# Designing a nanobody against a bacterial thioredoxin

The target is a thioredoxin from Anaerolineales, one of a family of small proteins that reduce disulfide bonds.

Target sequence: MQTAPINVTNETVETAVLQANLPVLLDFWADWCPPCKMISRWLDKIAPDYANQLIIAKVDVTHDRTVADQFDVRSMPTLLWLVNGKVKYRLVEEFNEAELRTLLDSLLQDNMSTHNE

Starting nanobody (VHH): DVQLVESGGGLVQAGGSLRLSCAASGFFEDKDIIYWGRQAPGKGREWVSGIDGEIDMWAYASSVKGRFTISRDNAKNTLYLQMNNLKPEDTALYYCVKGKANGKITGLWDLDFDYWGQGTQVTVSS

Predicted complex (target, then binder):
């Protein structure tokens, strides 16, 4: 009931993202990217409503793109949806709050219907 | 030290294309953040697109995504903006901005903290 987005670095991506036991929404952002920061703020707002259903993880690429390179992310905004450490969807659109909620609800429903681990 | 000179603006019909250039008279550092902004008469400044030269990442405002492409030629110290499928609402003075390496861009439209050009006018007729 309290889960805020976590910050992920090259040192934590293995445990926090790849070995996570919940689906992960991975948000790539930079301080010079206003659309990225807008999405990140919407994610902060909605994260409590998805506690224990998914992990929202943020990667700051302003000064270190090592994680972005690992996931072959070069364009922003980009969100990745991962299940069991594997990228299932690459979401390269800009989203408002309602669109993010619709997206996450759909991804969670799909994951529950087709999950096999 | 760097001077920024934009070019490539002009009058174009809706649906048309233009390619803007931003030439630097000085040296771009690999870490410099360079972006395009625009301002229509009587409206606030709008961030359009940015690119991080050293990291080779790029971003677009939703109003131009899919239509505009930013690119950079470090050998020529030049930033480009390819604008396709232009619309009347794209009419504005377009300018480039260079931020400090490893610095933060404070505020969406704080153009006074580094270098910026005088702009090139793009006018899109219906």
């Amino acid at each position: 009931m309290q889960t805020a987005p976590i910050n992920v670095t090259n040192e934590t991506v293995e445990t926090a993202v790849l070995q996570a036991n919940l689906p992960v929404l991975l948000d790539f952002w930079a301080d010079w990217c206003p659309p990225c920061k807008m999405i990140s703020r919407w994610l902060d707002k909605i994260a409590p409503d998805y506690a224990n259903q998914l992990i929202i993880a943020k990667v700051d690429v302003t000064h270190d793109r090592t994680v972005a390179d690992q996931f072959d992310v070069r364009s922003m905004p980009t969100l990745l949806w991962l299940v069991n450490g594997k990228v299932k969807y690459r979401l390269v659109e800009e989203f408002n709050e309602a669109e993010l909620r619709t997206l996450l609800d759909s991804l969670l429903q799909d994951n529950m219907s087709t999950h096999n681990e | 030290d760097v001077q920024l000179v934009e070019s490539g603006g002009g009058l174009v019909q809706a649906g048309g294309s233009l390619r803007l250039s931003c030439a630097a008279s000085g040296f771009f550092e690999d870490k410099d953040i360079i972006y395009w902004g625009r301002q229509a008469p009587g409206k606030g400044r709008e961030w359009v697109s940015g690119i991080d030269g050293e990291i080779d990442m790029w971003a677009y405002a939703s109003s131009v995504k899919g239509r505009f492409t930013i690119s950079r030629d470090n050998a020529k110290n030049t930033l480009y903006l390819q604008m396709n499928n232009l619309k009347p609402e794209d009419t504005a003075l377009y300018y480039c901005v260079k931020g400090k390496a490893n610095g933060k861009i404070t505020g969406l439209w704080d153009l006074d903290f580094d270098y910026w050009g005088q702009g090139t006018q793009v006018t899109v007729s219906s």

Numbering runs sequentially along each chain and follows no antibody scheme. The site on the target includes a largely nonpolar patch, Trp32, Cys33, Pro34 and Pro35, beside a loop from Val73 to Pro77. Polar residues such as Lys37, His63, Arg65 and Glu94 flank them.

The nanobody has three binding loops, CDR1 to CDR3. At the start, CDR2 makes most of the contacts, lying against target Trp32 and pairing with the backbone of target Arg74 and Met76. All structures and outcomes here are computed, and none has been tested by experiment.

## 1. Positions 50, 55, 58 and 104

This variant changes glycine 50 to leucine, isoleucine 55 to valine and tryptophan 58 to tyrosine in CDR2, and lysine 104 to leucine in CDR3. As a result, much predicted affinity is lost, and the starting sequence remains the working design.

No reliable complex emerges. Binder Gly50 lies just within reach of target Trp32, so leucine may crowd that ring. However, binder Ile55 and Trp58 both make direct contacts, and any of these changes could contribute.

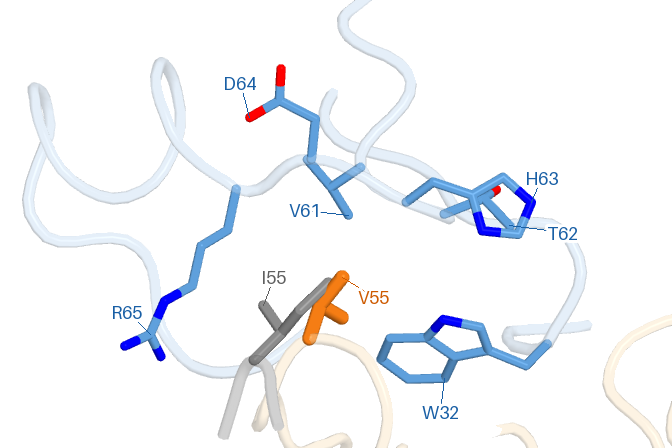
Isoleucine 55 to valine near target His63 and Arg65, with the old side chain in gray, the new one in orange and target residues in blue. Throughout, dashed lines are the polar contacts of just the one model drawn; the discussion ignores those that don't recur across predictions.

## 2. Positions 28, 101, 102 and 104

Scoring phenylalanine 28 to threonine in CDR1, with alanine 101 to aspartate, asparagine 102 to aspartate and lysine 104 to valine in CDR3, suggests essentially unchanged binding. None is kept.

None of the original residues touches the target consistently, and the new Val104 only grazes target Lys37. Elsewhere, binder Glu54 gains a salt bridge to target Arg65 while binder Ile55 loses its hydrogen bond to it, changes that may offset each other.

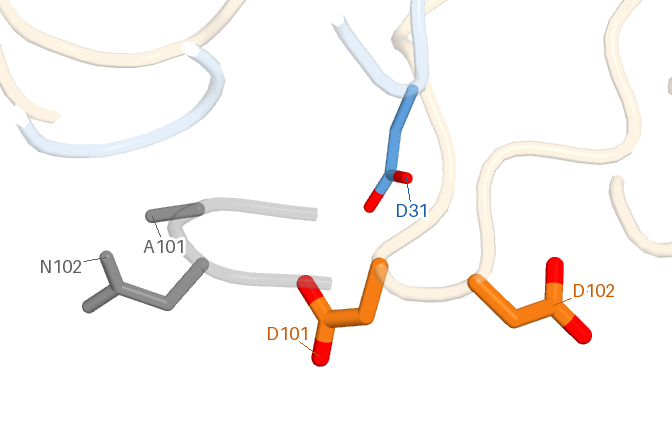
Alanine 101 and asparagine 102 to aspartate, with target Asp31 and the old binder overlaid on the new pose.

## 3. Positions 102 and 108

Versus the working design, the variant changing asparagine 102 to serine and leucine 108 to alanine in CDR3 is predicted to bind about equally well, and it is not adopted.

The binder gives up the contact between its Leu108 and target Pro34, while its Ser102 merely brushes target His63. The leucine contact therefore seems dispensable.

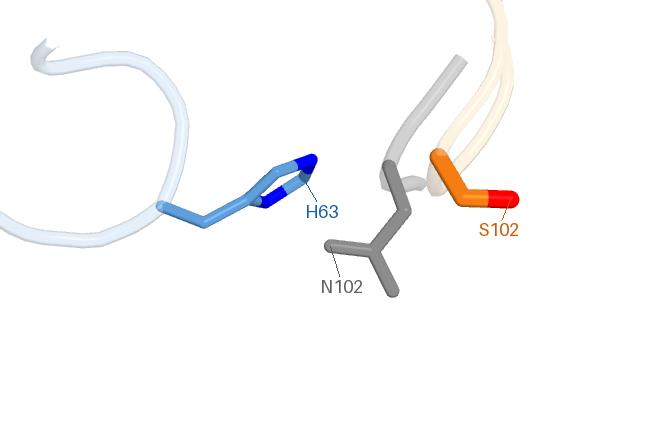
Asparagine 102 to serine beside target His63, with the old binder overlaid on the new pose.

## 4. Position 51

When isoleucine 51 changes to phenylalanine in CDR2, predicted affinity is neither clearly gained nor lost, so isoleucine stays.

Either residue makes only marginal contact with target Trp32, and other contacts shift a little. A place in the main binding loop does not guarantee that a side chain does much at the interface.

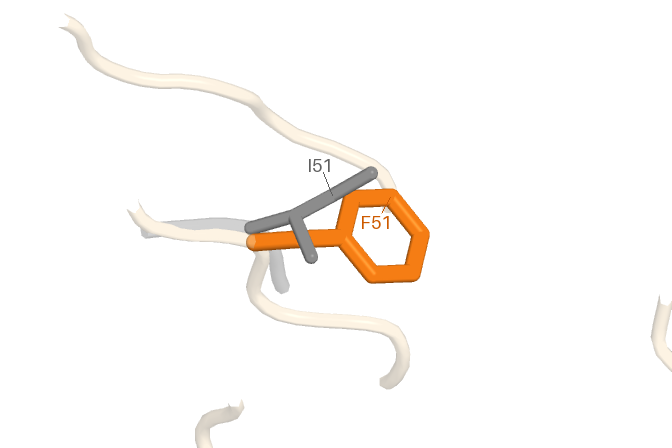
Isoleucine 51 to phenylalanine, with no target residue near enough to draw.

## 5. Positions 50, 51, 52 and 56

Here CDR2 changes glycine 50 to asparagine, isoleucine 51 to threonine, aspartate 52 to tyrosine and aspartate 56 to serine. Scoring suggests far poorer binding, and the variant is discarded.

It cannot be placed on the target with confidence. Serine cannot keep the salt bridge from binder Asp56 to target Arg74, and the larger residues at 50 and 52 may crowd target Trp32. These possibilities cannot be separated.

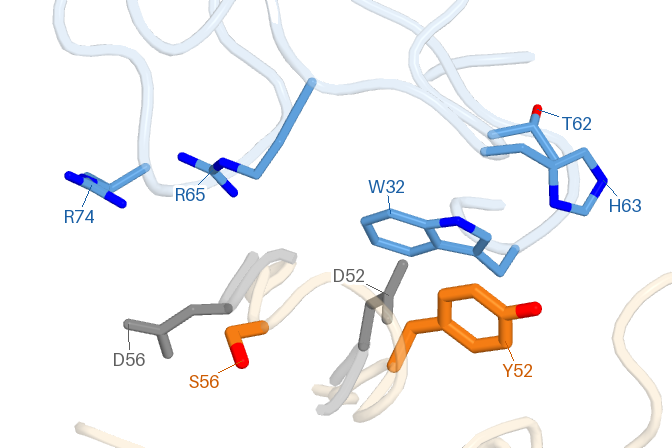
Aspartate 52 to tyrosine and aspartate 56 to serine, with target Trp32, Arg65 and Arg74.

## 6. Positions 55, 57, 58 and 59

This CDR2 variant changes isoleucine 55 to asparagine, methionine 57 to leucine, tryptophan 58 to arginine and alanine 59 to glutamine. It is predicted to bind much more weakly than the working design, which stands.

Originally, binder Met57 nestles among target Trp32, Val61, Ala68, Arg74 and Met76, and binder Ala59 meets target Trp32, Cys33 and Met76. The variant has no dependable pose. Branched leucine may fit less well than flexible methionine, and glutamine brings a polar group to a nonpolar surface.

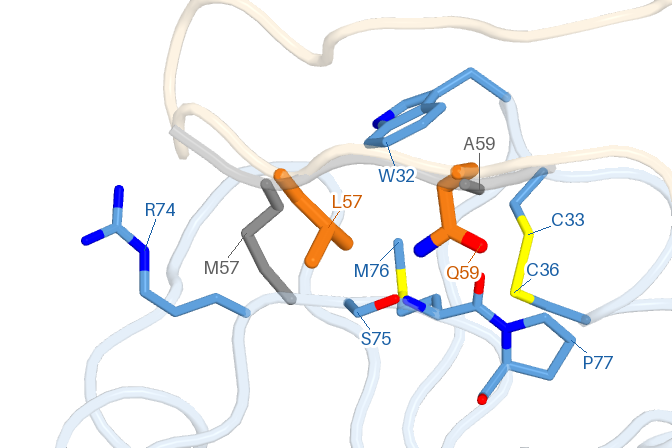
Methionine 57 to leucine and alanine 59 to glutamine, superimposed on the earlier pose near target Trp32, Cys33 and Met76.

## 7. Positions 58 and 106

As a result of changing tryptophan 58 to threonine in CDR2 and threonine 106 to tyrosine in CDR3, predicted affinity is gained. Both substitutions enter the working design.

Binder Thr58 keeps the backbone pairing with target Arg74 and Met76, and trades tryptophan's packing for a hydrogen bond from its hydroxyl to the Arg74 backbone. Binder Tyr106 lightly touches target Asp31 and Lys37, where threonine had no lasting contact. Either substitution could account for the gain.

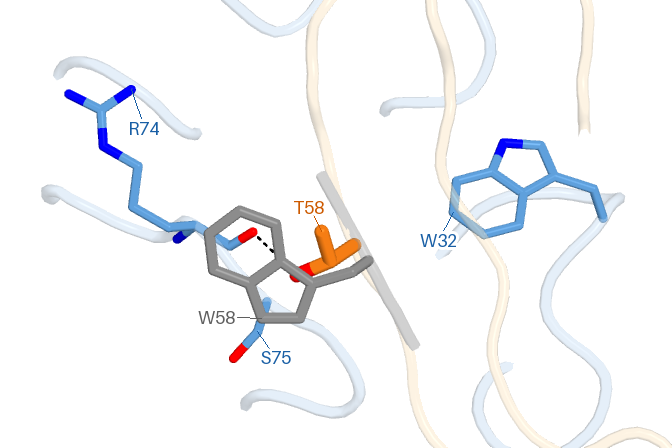
Tryptophan 58 to threonine, with target Trp32, Arg74 and Ser75.

## 8. Positions 50, 58, 102 and 103

Scoring glycine 50 to alanine and threonine 58 to proline in CDR2, with asparagine 102 to tyrosine and glycine 103 to aspartate in CDR3, suggests far poorer binding. All are dropped.

No trustworthy pose is found. Proline is a natural suspect: it lacks both the amide hydrogen needed for full backbone pairing with target Arg74 and Met76 and threonine's hydroxyl. It is not tested alone, however.

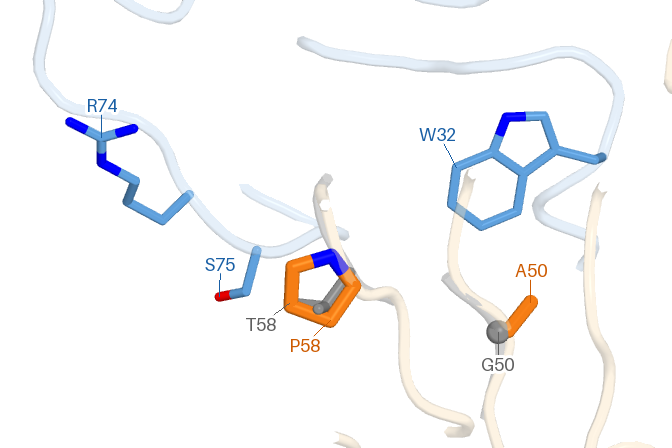
Threonine 58 to proline and glycine 50 to alanine, superimposed on the earlier pose near target Trp32, Arg74 and Ser75.

## 9. Positions 33 and 59

With isoleucine 33 to valine in CDR1 and alanine 59 to aspartate in CDR2, the variant is expected to be a far weaker binder than the working design, and it is rejected.

Its placement is uncertain. Valine shortens a side chain resting on target Trp32, while aspartate would bury a charge against target Cys33 and Met76. Stripping water from a carboxylate is costly, which may explain the loss.

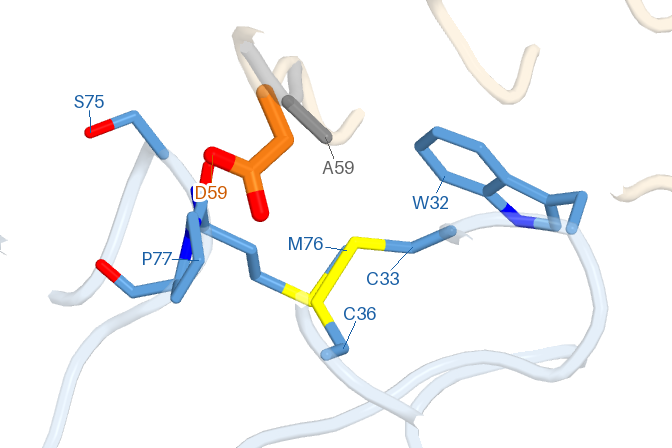
Alanine 59 to aspartate, superimposed on the earlier pose near target Trp32, Cys33 and Met76.

## 10. Positions 32, 52, 105 and 108

This variant changes aspartate 32 to serine in CDR1, aspartate 52 to asparagine in CDR2, and isoleucine 105 to aspartate and leucine 108 to phenylalanine in CDR3. Predicted affinity rises as a result, and all four are carried forward.

Binder Asn52 still lies against target Trp32 and adds a hydrogen bond to the backbone of target Thr62, plausibly because an amide can donate one where a carboxylate cannot. Binder position 105 grazes target Lys37 before and after, and binder positions 32 and 108 have no stable contact. Asn52 offers the most visible explanation, but its share is not isolated.

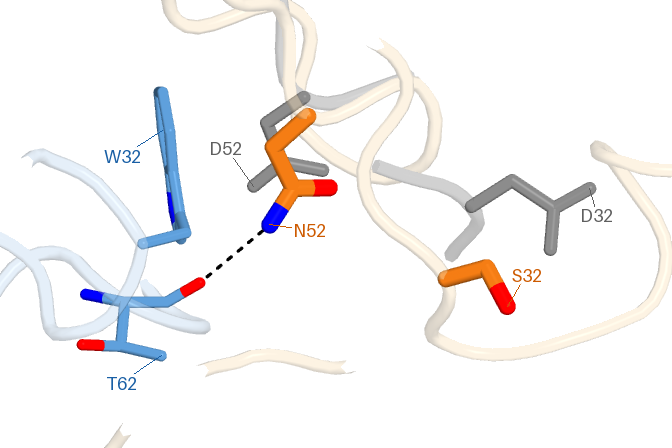
Binder aspartate 52 to asparagine and aspartate 32 to serine, with target Trp32 and Thr62.

## 11. Position 29

Scoring glutamate 29 to valine in CDR1 suggests better binding, and valine joins the working design.

Neither residue contacts the target consistently. The gain belongs to this single substitution, but the contacts do not explain it.

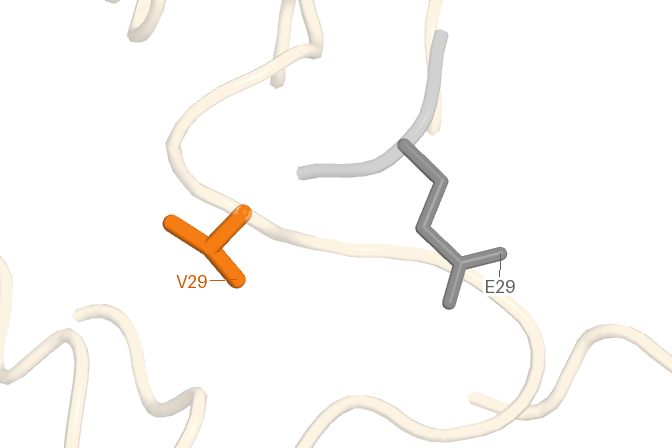
Glutamate 29 to valine, with the old binder overlaid on the new pose and no target residue near enough to draw.

## 12. Position 52

Versus the working design, the asparagine 52 to leucine variant is predicted to be much the weaker binder. Asparagine stays in CDR2.

The complex is no longer modelled reliably. Leucine is similar in size, but its side chain cannot hydrogen bond to target Thr62. This position seems to need polarity or a flatter shape, despite lying against target Trp32.

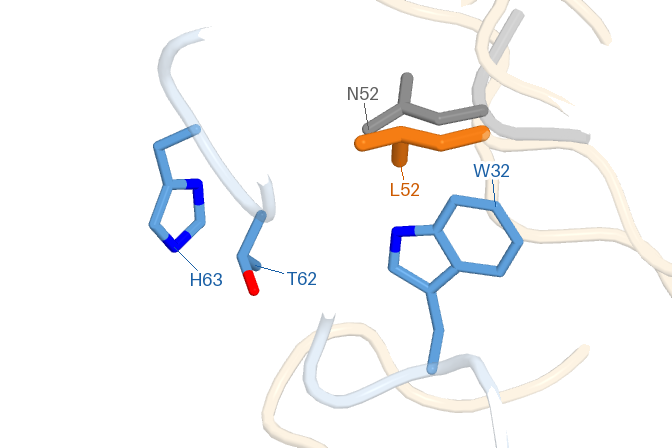
Asparagine 52 to leucine, with target Trp32, Thr62 and His63.

## 13. Position 59

As a result of changing alanine 59 to arginine in CDR2, predicted affinity falls sharply, and alanine is retained.

Alanine's methyl group sits against target Cys33 and Met76, whereas arginine yields no convincing pose. Together with the glutamine and aspartate variants, this suggests that the spot tolerates polar or charged groups poorly.

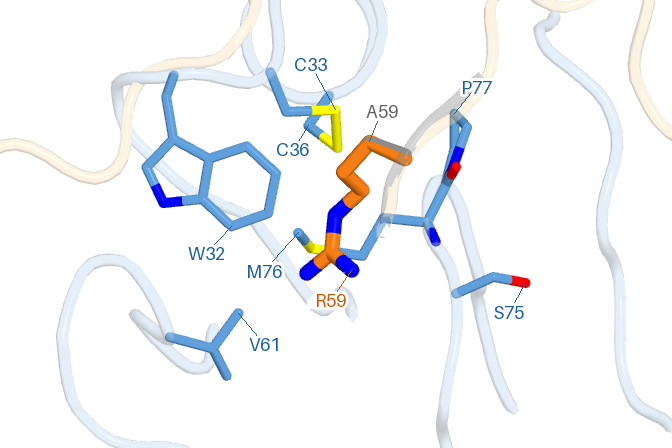
Alanine 59 to arginine, superimposed on the earlier pose near target Trp32, Cys33 and Met76.

## 14. Position 59

Scoring alanine 59 to tryptophan suggests poorer binding, though the drop is smaller than with arginine. Alanine again stays.

Tryptophan spreads across target Trp32 to Pro35 and Met76, and hydrogen bonds to the Trp32 backbone. Yet binder Trp47 loses contact with target Pro35, and binder Asn52 and Thr58 lose their side-chain hydrogen bonds. The ring apparently suits the nonpolar surface, but its bulk disturbs its neighbours.

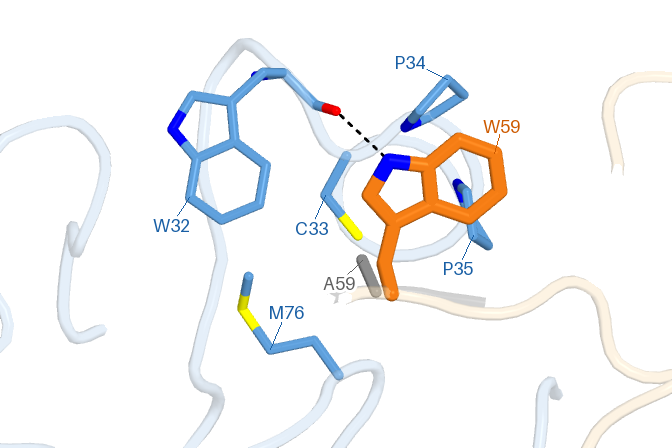
Alanine 59 to tryptophan, with target Trp32, Cys33, Pro34, Pro35 and Met76.

## 15. Positions 50, 52, 105 and 106

This variant changes glycine 50 to alanine and asparagine 52 to arginine in CDR2, and aspartate 105 to leucine and tyrosine 106 to asparagine in CDR3. Against the working design it is predicted to be far weaker, and it is set aside.

Binder Ala50 now presses on target Trp32, and binder Arg52 keeps the hydrogen bond to target Thr62 while adding one to His63. Meanwhile binder Tyr35 leaves target Trp32, and position 106 loses its light contacts. Crowding around Trp32 is possible, but the contacts do not readily explain so large a drop.

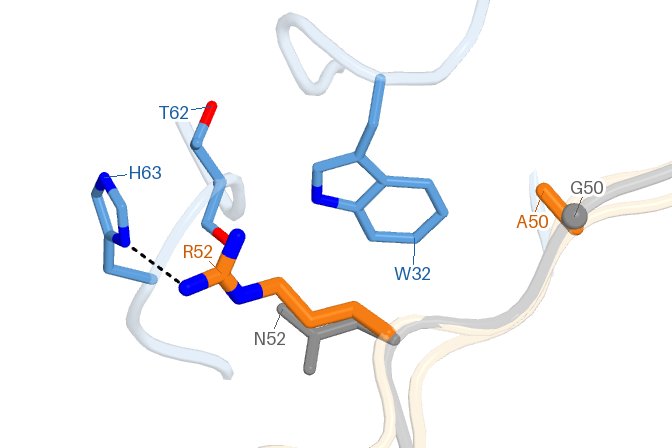
Asparagine 52 to arginine and glycine 50 to alanine, with target Trp32, Thr62 and His63.

## 16. Position 109

Changing tryptophan 109 to tyrosine in CDR3 brings a gain in predicted affinity, and the substitution is kept.

Tryptophan has no persistent contact, whereas tyrosine rests on target Pro34, a common pairing of aromatic and proline rings. Binder Tyr106 also settles against target Asp31 and Trp32 and hydrogen bonds to His63, although binder Lys65 loses its packing on target Val92. The smaller ring may let CDR3 sit closer.

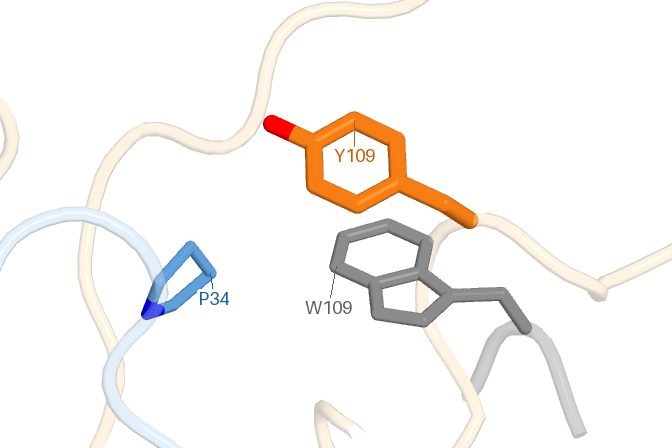
Tryptophan 109 to tyrosine beside target Pro34, with the old binder overlaid on the new pose.

## 17. Position 103

Scoring glycine 103 to aspartate in CDR3 suggests roughly unchanged binding, so glycine remains.

Neither residue holds a contact with the target. This substitution also appears in variant 8, and its neutrality here points toward the other changes as the cause of that loss.

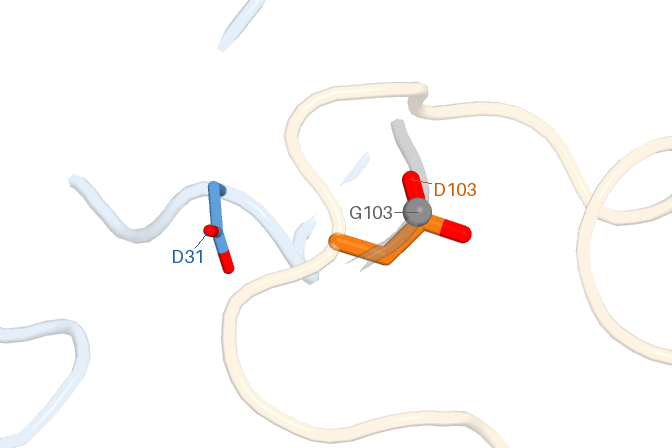
Glycine 103 to aspartate, with target Asp31.

## The resulting design and what the target favors

The best design is variant 16, predicted to bind far better than the start, with a confidently modelled interface. Its new residues are Val29, Ser32, Asn52, Thr58, Asp105, Tyr106, Phe108 and Tyr109.

Final sequence: DVQLVESGGGLVQAGGSLRLSCAASGFFVDKSIIYWGRQAPGKGREWVSGINGEIDMTAYASSVKGRFTISRDNAKNTLYLQMNNLKPEDTALYYCVKGKANGKDYGFYDLDFDYWGQGTQVTVSS

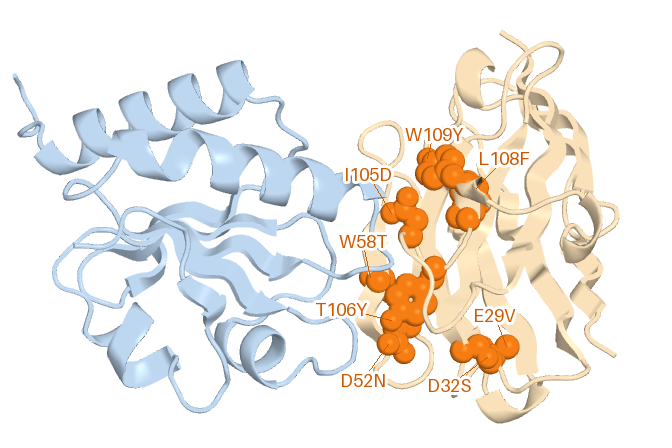
The whole final complex, with the target in pale blue, the binder in pale orange and side chains that differ from the start as orange spheres.

The predictions favor an interface carried by CDR2. Nonpolar Met57 of the binder lies among target Trp32, Val61 and Met76, while binder Thr58 and Tyr60 pair with the Met76 backbone. Position 59 does best with small, nonpolar alanine, and position 52 with compact, polar asparagine. Binder Ile55 and Asp56 hold target Arg65 through backbone hydrogen bonds.

Around this core, the favored design covers target Trp32 with Ile33, Tyr35 and Tyr106, and target Pro34 with the aromatic Trp47 and Tyr109. At the edges, binder Asp105 forms a salt bridge with target Lys37, and binder Ser62 hydrogen bonds to target Glu94. Valine is preferred to glutamate at binder position 29, for no evident structural reason.

The predictions disfavor charge or bulk at binder position 59 and leucine at 52. With less certainty, they also argue against proline at 58 and against replacing Gly50: every such variant fares far worse, though always alongside other substitutions.